# Reading a nanobody's interface with cytochrome c oxidase assembly factor 6

The target is the cytochrome c oxidase assembly factor 6 homolog from Panagrolaimomorpha, possibly a single domain of it. The site is a helical surface where two leucines lie among charged and polar side chains.

Target sequence: MSSEVGLKNSRKKCYTARDLFLECFERNNESVNNCRLEYKNFEQNCPTSWVEHFIRKYKFDKYKEELKGRGIFTEDEKNVQKS

Starting nanobody (VHH): QVQLVESGGALVQPGGSLRLSCAASGFTFPIQVTRWYRQAPGKEREWVAGILLSNGVTSYEDSVEGRFTISRDDARNTVYLQMNSLKPEDTAVYYCAAVVKLRSGVLRSYWGQGTQVTVSS

Predicted complex (target, then binder):
């Protein structure tokens, strides 16, 4: 209802919804179906392209973490992704 | 110090009802989400239902929608799962999990010990 306050509040709601979804996603073996509550909340509080972007970024960051644990990536991998 | 305790699991006949409780204690930050899961013998744990505590929005897995209802009592820091029209397929250990946002902004999940629900003639 009152969700169209300033841009700063809108971004905060989106990022909060993102973080809740991604926590659920990680815990549930990347199953959106097991995170339907958080996913719907994410979609309602963020533009659709942002939802898609943050999920893609999460998967890429997880892949980088796996490679870093094996000693494959160096210190500059954080420059690969922009939000 | 932080603790979630499930209770209310029992043996019931098909068609019966149970109310599970997920009581939270020792939390210094507000719980953002409470989720219910269940795990039957030999099966993977599956999500059952959840509630966003900021606005009360709920969601349910398809096989329980219409039969199970989440409710909350903020004064007791407790979330309930009312289970009606129980079926043998609902037999499982039921777990609650809670998500909090720490001062650092990091999300942390906590789990209860589980409560056994058995639906059997």
């Amino acid at each position: 209802m009152s969700s169209e306050v300033g841009l700063k509040n809108s971004r905060k709601k989106c990022y909060t919804a993102r973080d809740l979804f991604l926590e659920c996603f990680e815990r549930n073996n990347e199953s959106v179906n097991n995170c339907r509550l958080e996913y719907k909340n994410f979609e309602q509080n963020c533009p659709t392209s942002w939802v898609e972007h943050f999920i893609r970024k999460y998967k890429f960051d997880k892949y980088k973490e796996e490679l870093k644990g094996r000693g494959i990536f160096t210190e500059d991998e954080k420059n690969v992704q922009k939000s | 110090q932080v603790q979630l305790v499930e209770s209310g699991g029992a043996l019931v006949q098909p068609g019966g009802s149970l109310r599970l409780s997920c009581a939270a204690s020792g939390f210094t930050f507000p719980i953002q989400v409470t989720r219910w899961y269940r795990q039957a013998p030999g099966k993977e744990r599956e999500w059952v239902a959840g509630i966003l505590l900021s606005n009360g929005v709920t969601s349910y897995e398809d096989s329980v929608e219409g039969r199970f209802t989440i409710s909350r009592d903020d004064a007791r820091n407790t979330v309930y799962l009312q289970m009606n029209s129980l079926k043998p397929e609902d037999t499982a250990v039921y777990y609650c999990a809670a998500v909090v946002k720490l001062r650092s902004g990091v999300l942390r999940s906590y789990w209860g010990q589980g409560t056994q629900v058995t639906v059997s003639s």

Numbering runs sequentially along each chain, not by an antibody scheme. All structures and binding changes here come from a computational model, not from measurement.

At the outset, the binder's CDR1 and CDR3 loops cover target L20 and E23, CDR2 covers target L37, and the framework meets target N28, N34 and R36. Each variant mutates the incumbent, the best binder so far.

## S to L at position 59, K to N at position 101

Would these mutations disrupt binding to the target?

Prediction: No, they enhance it, and the variant becomes the incumbent.

In CDR2, serine rests against target L37 alone, whereas leucine also reaches R36 and K40, whose long carbon stems can suit a hydrophobic neighbor. Position 101 in CDR3 loses a faint contact with target T16. A backbone hydrogen bond forms between binder W47 and target N34, while one between binder Y60 and target R36 disappears. Leucine's wider reach plausibly helps, but the mutations are not separated.

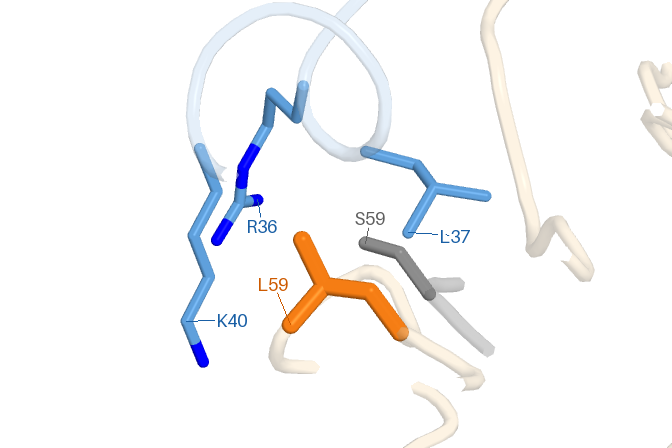
S to L at position 59, with the old side chain gray, the new one orange, and target R36, L37 and K40 blue. Here and below, any dashes link polar atoms that lie close in one sampled model; the text counts only contacts that most of the models share.

## L to W at position 59

Would tryptophan here be a step backward for this binder?

Prediction: Yes, binding worsens greatly.

Leucine fits against target R36, L37 and K40, but with tryptophan the binder cannot be reliably placed. The double ring may be too bulky.

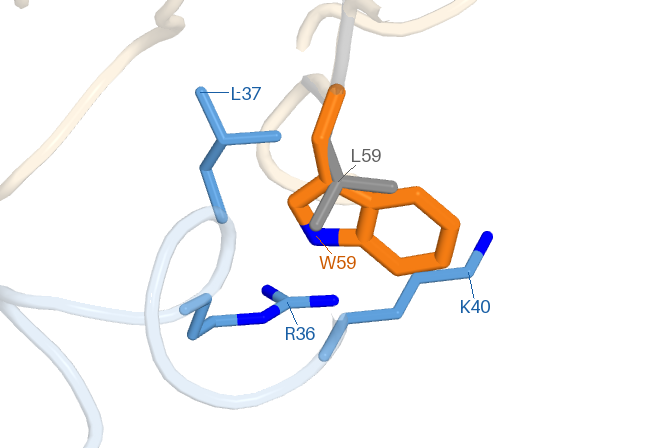
L to W at position 59, overlaid on the earlier pose beside target R36, L37 and K40.

## L to Y at position 52, V to R at position 99

Is there any binding benefit from this pair?

Prediction: None. It is a severe liability.

Binder L52 in CDR2 lies against target L37 and N41, and binder V99 in CDR3 against target E23. The variant has no dependable binding geometry. Arginine might complement a glutamate, but either larger side chain could crowd the interface.

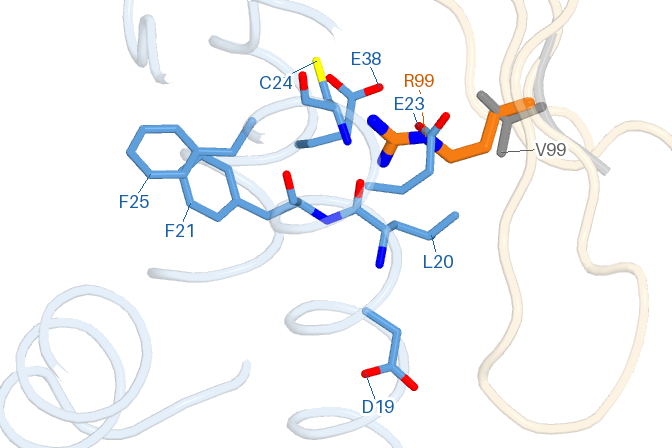
V to R at position 99, overlaid on the earlier pose near target L20, E23, C24 and E38.

## T to W at position 58

Is this variant better, worse or tied?

Prediction: Worse.

This CDR2 threonine only grazes target L37, and tryptophan merely brushes L37 and K40. The large ring gains little packing, though the contacts do not explain the decline.

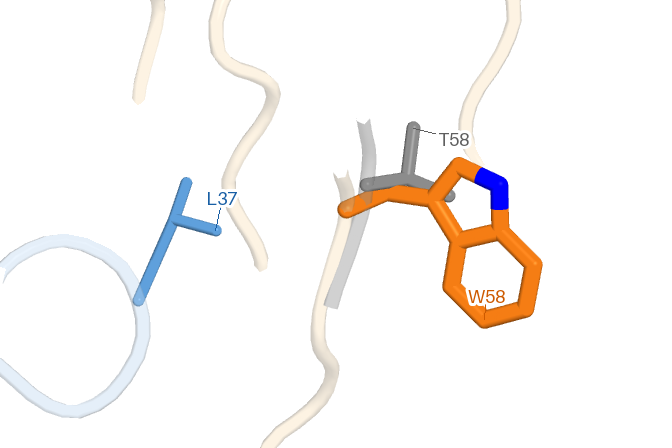
T to W at position 58, beside target L37.

## L to F at position 52, L to K at position 107

Does this variant bind more tightly or more loosely than the incumbent?

Prediction: Far more loosely.

Binder L52 meets target L37 and N41, while L107 in CDR3 spans target D19, L20 and E23. No convincing complex emerges after the change. Lysine may cover the target leucine poorly despite the nearby acids, or phenylalanine may not fit.

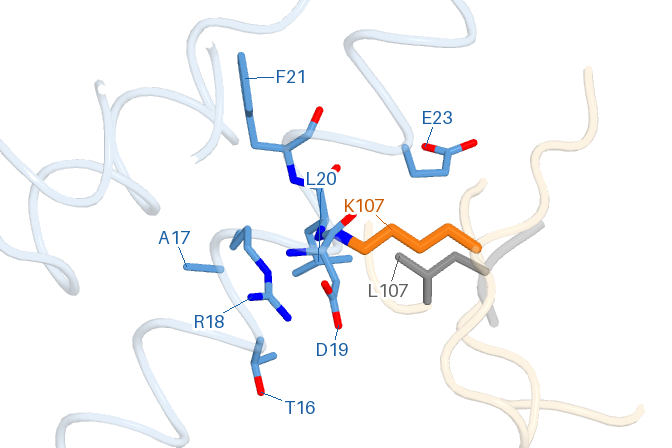
L to K at position 107, overlaid on the earlier pose near target D19, L20 and E23.

## G to R at position 105

Would arginine here disrupt binding?

Prediction: No, binding looks undisturbed, and the incumbent stays.

This CDR3 glycine skims target D19, and arginine skims R18 and D19. No salt bridge appears, so the position seems too peripheral for the charge to matter.

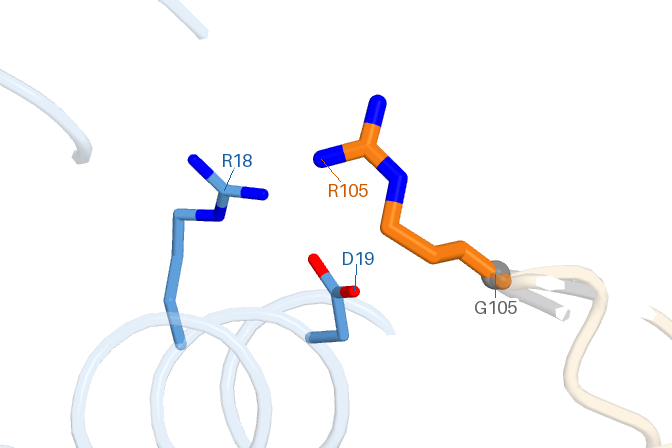
G to R at position 105, beside target R18 and D19.

## N to K at position 101, L to Y at position 107

Would this pair set the binder back?

Prediction: No, it is a step forward and becomes the incumbent.

Position 101 regains its original lysine, with no lasting target contact before or after. Tyrosine covers target D19, L20 and E23, as leucine does. Binder S109 gains a backbone hydrogen bond to target E23, while binder V99 eases away from that residue. An aromatic ring with a polar tip may suit a leucine flanked by acids, although tyrosine is not tested alone.

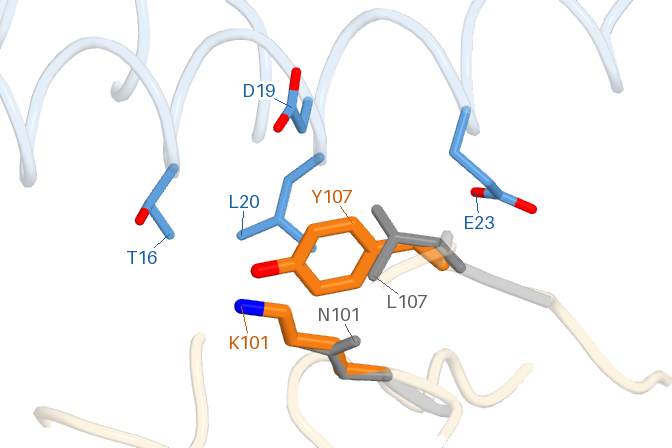
L to Y at position 107 and N to K at position 101, with target T16, D19, L20 and E23.

## Y to R at position 107

Does arginine here bring any binding benefit?

Prediction: None. It is a major liability.

Tyrosine's contacts with target D19, L20 and E23 give way to an uncertain placement of the binder. Two acids make a positive charge look attractive, but covering the leucine between them appears to matter more.

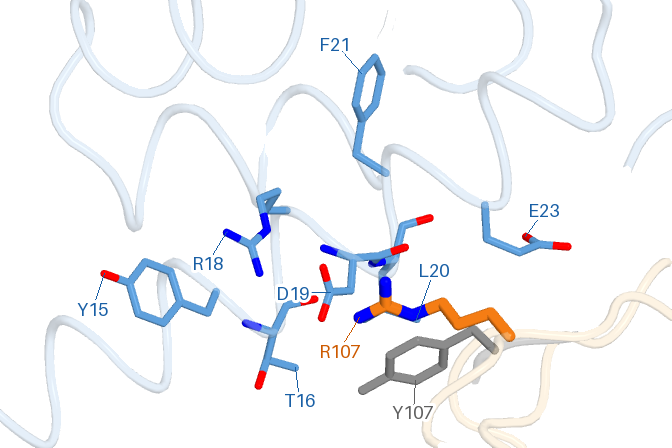
Y to R at position 107, overlaid on the earlier pose near target D19, L20 and E23.

## V to L at position 33, L to F at position 59

Which label fits this variant: better, worse or tie?

Prediction: Worse, by a wide margin.

Binder V33 in CDR1 sits against target L20, and binder L59 against target R36, L37 and K40. Both replacements remain hydrophobic, yet no reliable complex results. Excess size at either position is a plausible cause.

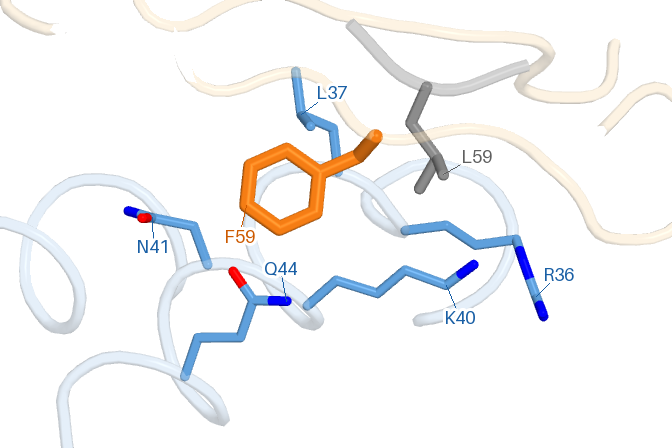
L to F at position 59, with target R36, L37, K40, N41 and Q44.

## R to K at position 35, Y to H at position 107

Relative to the incumbent, is this a tighter or a looser binder?

Prediction: Much looser.

Binder R35 in CDR1 forms salt bridges with target E23 and E38 and touches C24, while binder Y107 covers the patch around target L20. The variant finds no trustworthy fit. Lysine keeps the charge with different geometry, and histidine offers a smaller, more polar ring. Either could be responsible.

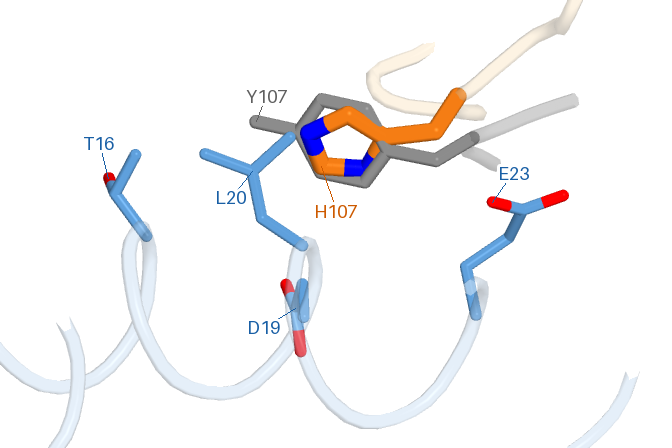
Y to H at position 107, with target T16, D19, L20 and E23.

## I to M at position 51, R to T at position 108

Would these mutations upset binding?

Prediction: No, binding looks much the same, and neither is kept.

Before and after, position 51 in CDR2 only brushes target L37, and position 108 in CDR3 only brushes target E23. Binder Y37 loses its packing against target N34 at little apparent cost.

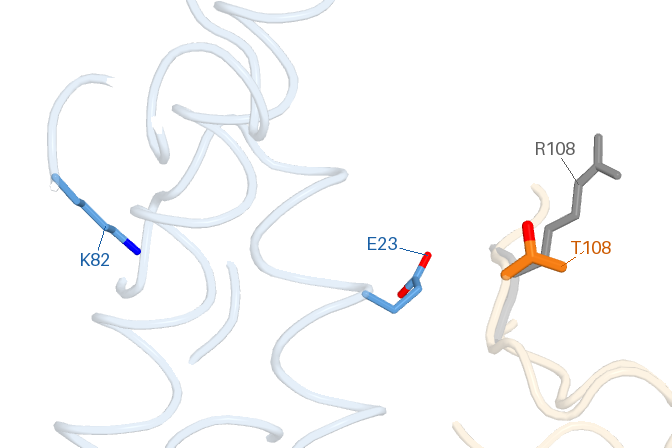
R to T at position 108, with target E23 and K82.

## V to W at position 57, L to W at position 59

Would two tryptophans in CDR2 be a step backward?

Prediction: Yes, a long one.

In the incumbent, V57 makes glancing contact with target L37, while L59 nestles against target R36, L37 and K40. The variant's placement is unresolved. Tryptophan at 59 fares similarly alone, so this says little about position 57.

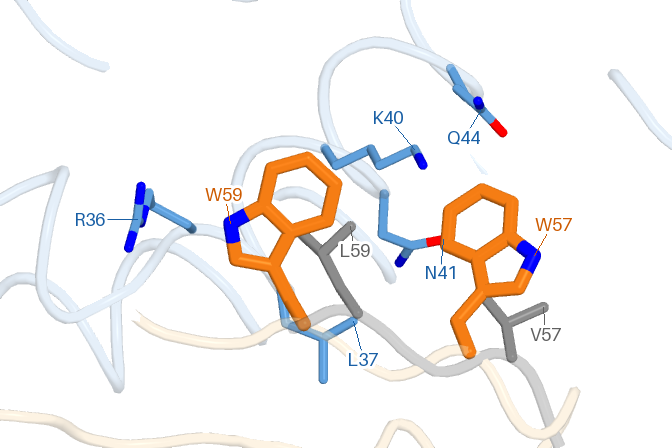
V to W at position 57 and L to W at position 59, near target R36, L37 and K40.

## V to Y at position 33, Y to A at position 107

Does binding gain anything from this pair?

Prediction: Nothing. It suffers badly.

Binder V33 and Y107 both touch target L20, and the variant has no credible docking arrangement. Tyrosine may crowd one side of that leucine while alanine leaves another uncovered, but the pair cannot apportion blame.

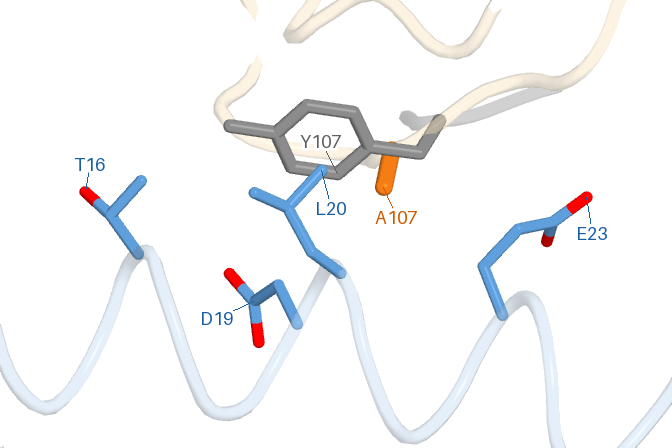
Y to A at position 107, with target T16, D19, L20 and E23.

## V to Y at position 33

On its own, is this mutation better, worse or a tie?

Prediction: Far worse.

Even with binder Y107 intact, replacing the valine against target L20 leaves no well-defined complex. Position 33 probably lacks room for a ring. This mutation could account for the previous result, so the effect of alanine at 107 remains unknown.

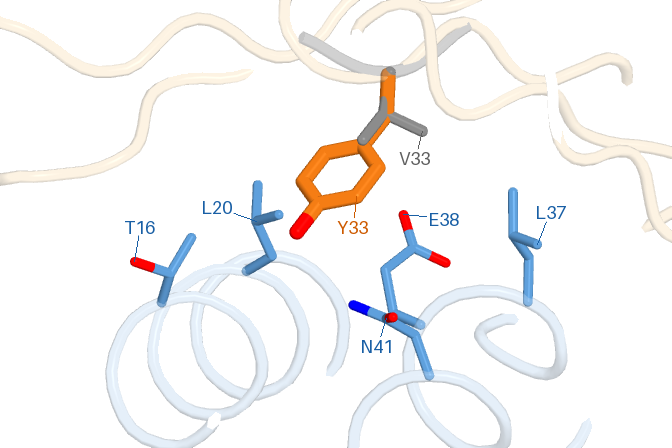
V to Y at position 33, overlaid on the earlier pose near target L20, L37 and E38.

## Y to P at position 107

Does proline make the binder tighter or looser?

Prediction: Neither. Affinity roughly matches the incumbent's, and tyrosine stays.

Proline still lies against target D19, L20 and E23, so an aromatic ring seems optional if nonpolar surface remains. Binder R35 loses its salt bridge to target E23 without an evident net penalty.

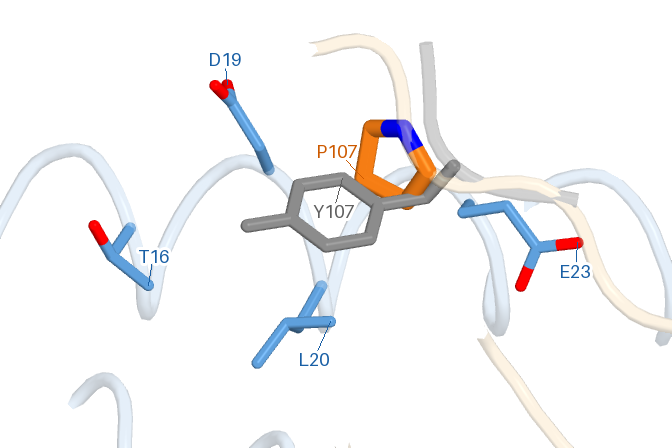
Y to P at position 107, with target T16, D19, L20 and E23.

## L to M at position 59, V to L at position 99

Would these conservative mutations disrupt binding?

Prediction: Yes, severely.

Binder L59 contacts target R36, L37 and K40, while binder V99 now only grazes target L20 and E23. With both changed, the binder has no clear seat. Flexible methionine may replace leucine's branched shape poorly, or position 99 may lack room for another carbon.

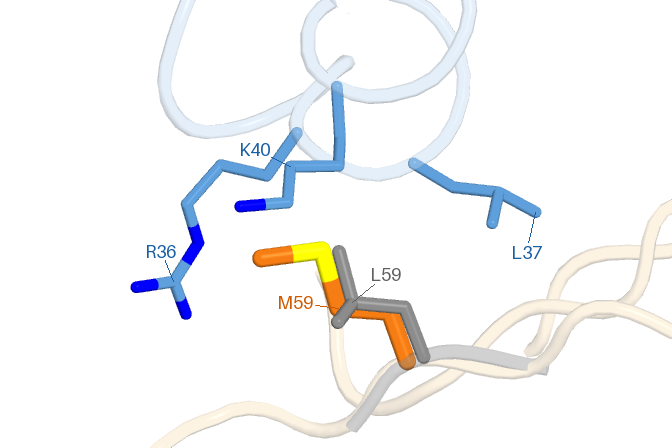
L to M at position 59, with target R36, L37 and K40.

## T to I at position 58, L to V at position 59

Would this pair move the binder backward?

Prediction: Yes, binding worsens sharply.

Position 58 loses its light touch on target L37. Valine at 59 keeps target L37 but no longer reaches R36 or K40. That resembles the starting serine and suggests valine is too short, although isoleucine may share the blame.

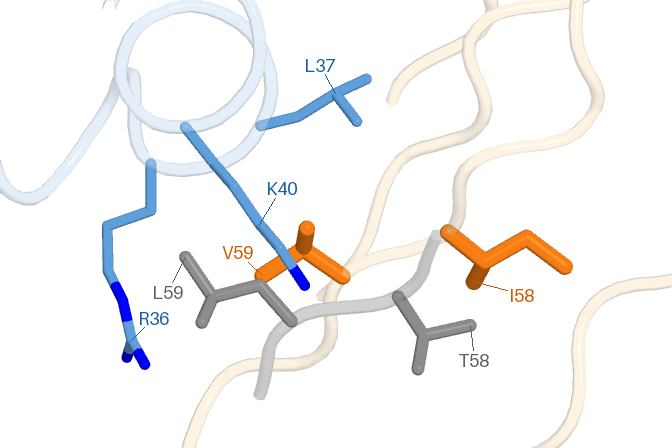
T to I at position 58 and L to V at position 59, with target R36, L37 and K40.

## R to N at position 35

Is there any binding benefit from asparagine here?

Prediction: Yes, a benefit, and this variant becomes the incumbent.

Arginine's salt bridges to target E23 and E38, and its contact with C24, give way to a hydrogen bond with E38. Binder S109 gains packing against target R27. Salt bridges need not repay the cost of removing water from their charges, and a compact, neutral amide may let the surfaces settle together more easily.

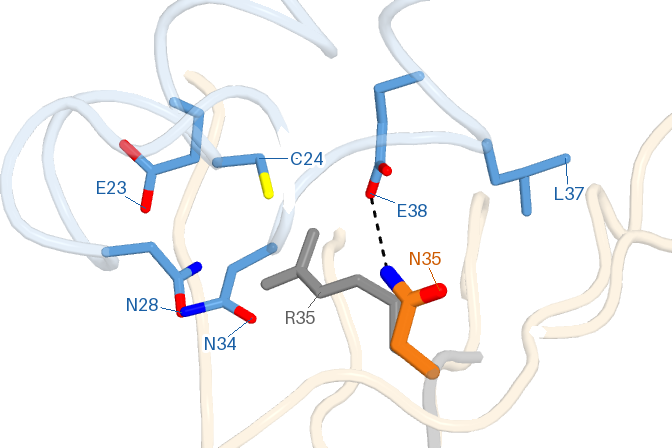
R to N at position 35, near target E23, C24 and E38.

## L to I at position 52

Does isoleucine count as better, worse or a tie?

Prediction: A tie, so leucine stays.

Both isomers rest against target L37 and N41. At this size, the position apparently tolerates a change in branching.

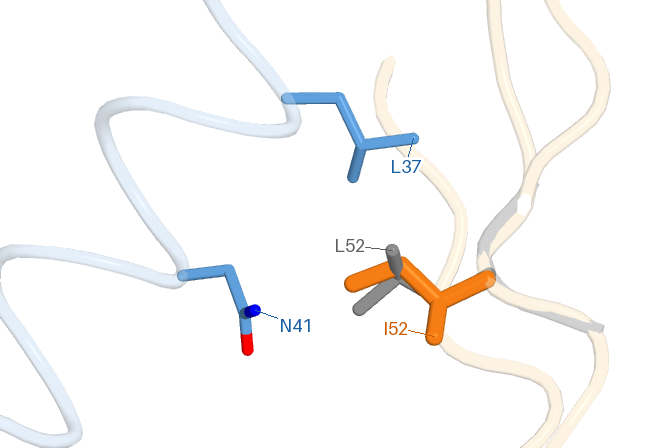
L to I at position 52, with target L37 and N41.

## The resulting design

The overall best design carries R to N at position 35, S to L at position 59 and L to Y at position 107. It is predicted to bind far better than the start, with a confidently modelled interface.

Final sequence: QVQLVESGGALVQPGGSLRLSCAASGFTFPIQVTNWYRQAPGKEREWVAGILLSNGVTLYEDSVEGRFTISRDDARNTVYLQMNSLKPEDTAVYYCAAVVKLRSGVYRSYWGQGTQVTVSS

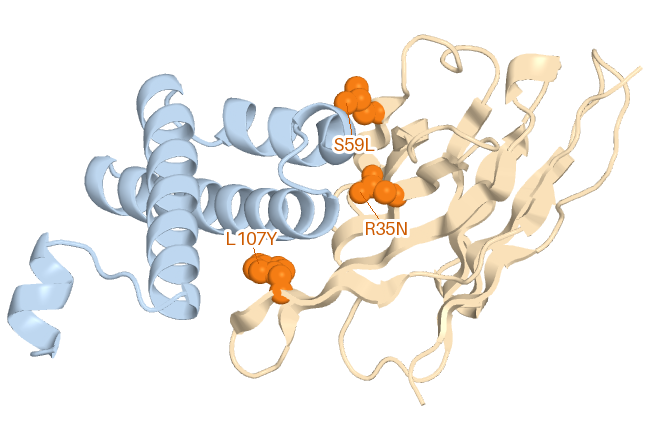
The final complex, with the target pale blue, the binder pale orange and side chains that differ from the start as orange spheres.

## What does this target want from a binder?

The predictions favor closely fitted cover for both target leucines. Around target L37, that means leucine at binder position 59, also reaching target R36 and K40, and leucine or isoleucine at 52. Around target L20, it means a small valine at 33 and nonpolar surface at 107, where tyrosine and proline fare alike.

Among polar contacts, they favor asparagine over arginine at binder position 35, hydrogen bonding to target E38. Binder S109 engages target E23 and R27. In the framework, Y37 hydrogen bonds to target N28 and N34, W47 lies against target N34 and R36, and D62 forms a salt bridge with target R36. S109 and these framework residues are never mutated, so their necessity is untested.

The predictions disfavor tyrosine at 33, tryptophan at 58 or 59, and arginine at 107. Larger residues at 52 or 99, and other substitutes for leucine at 59, also look risky, though that evidence comes from paired mutations. On this surface, modelled binding rewards fit more than added bulk or charge.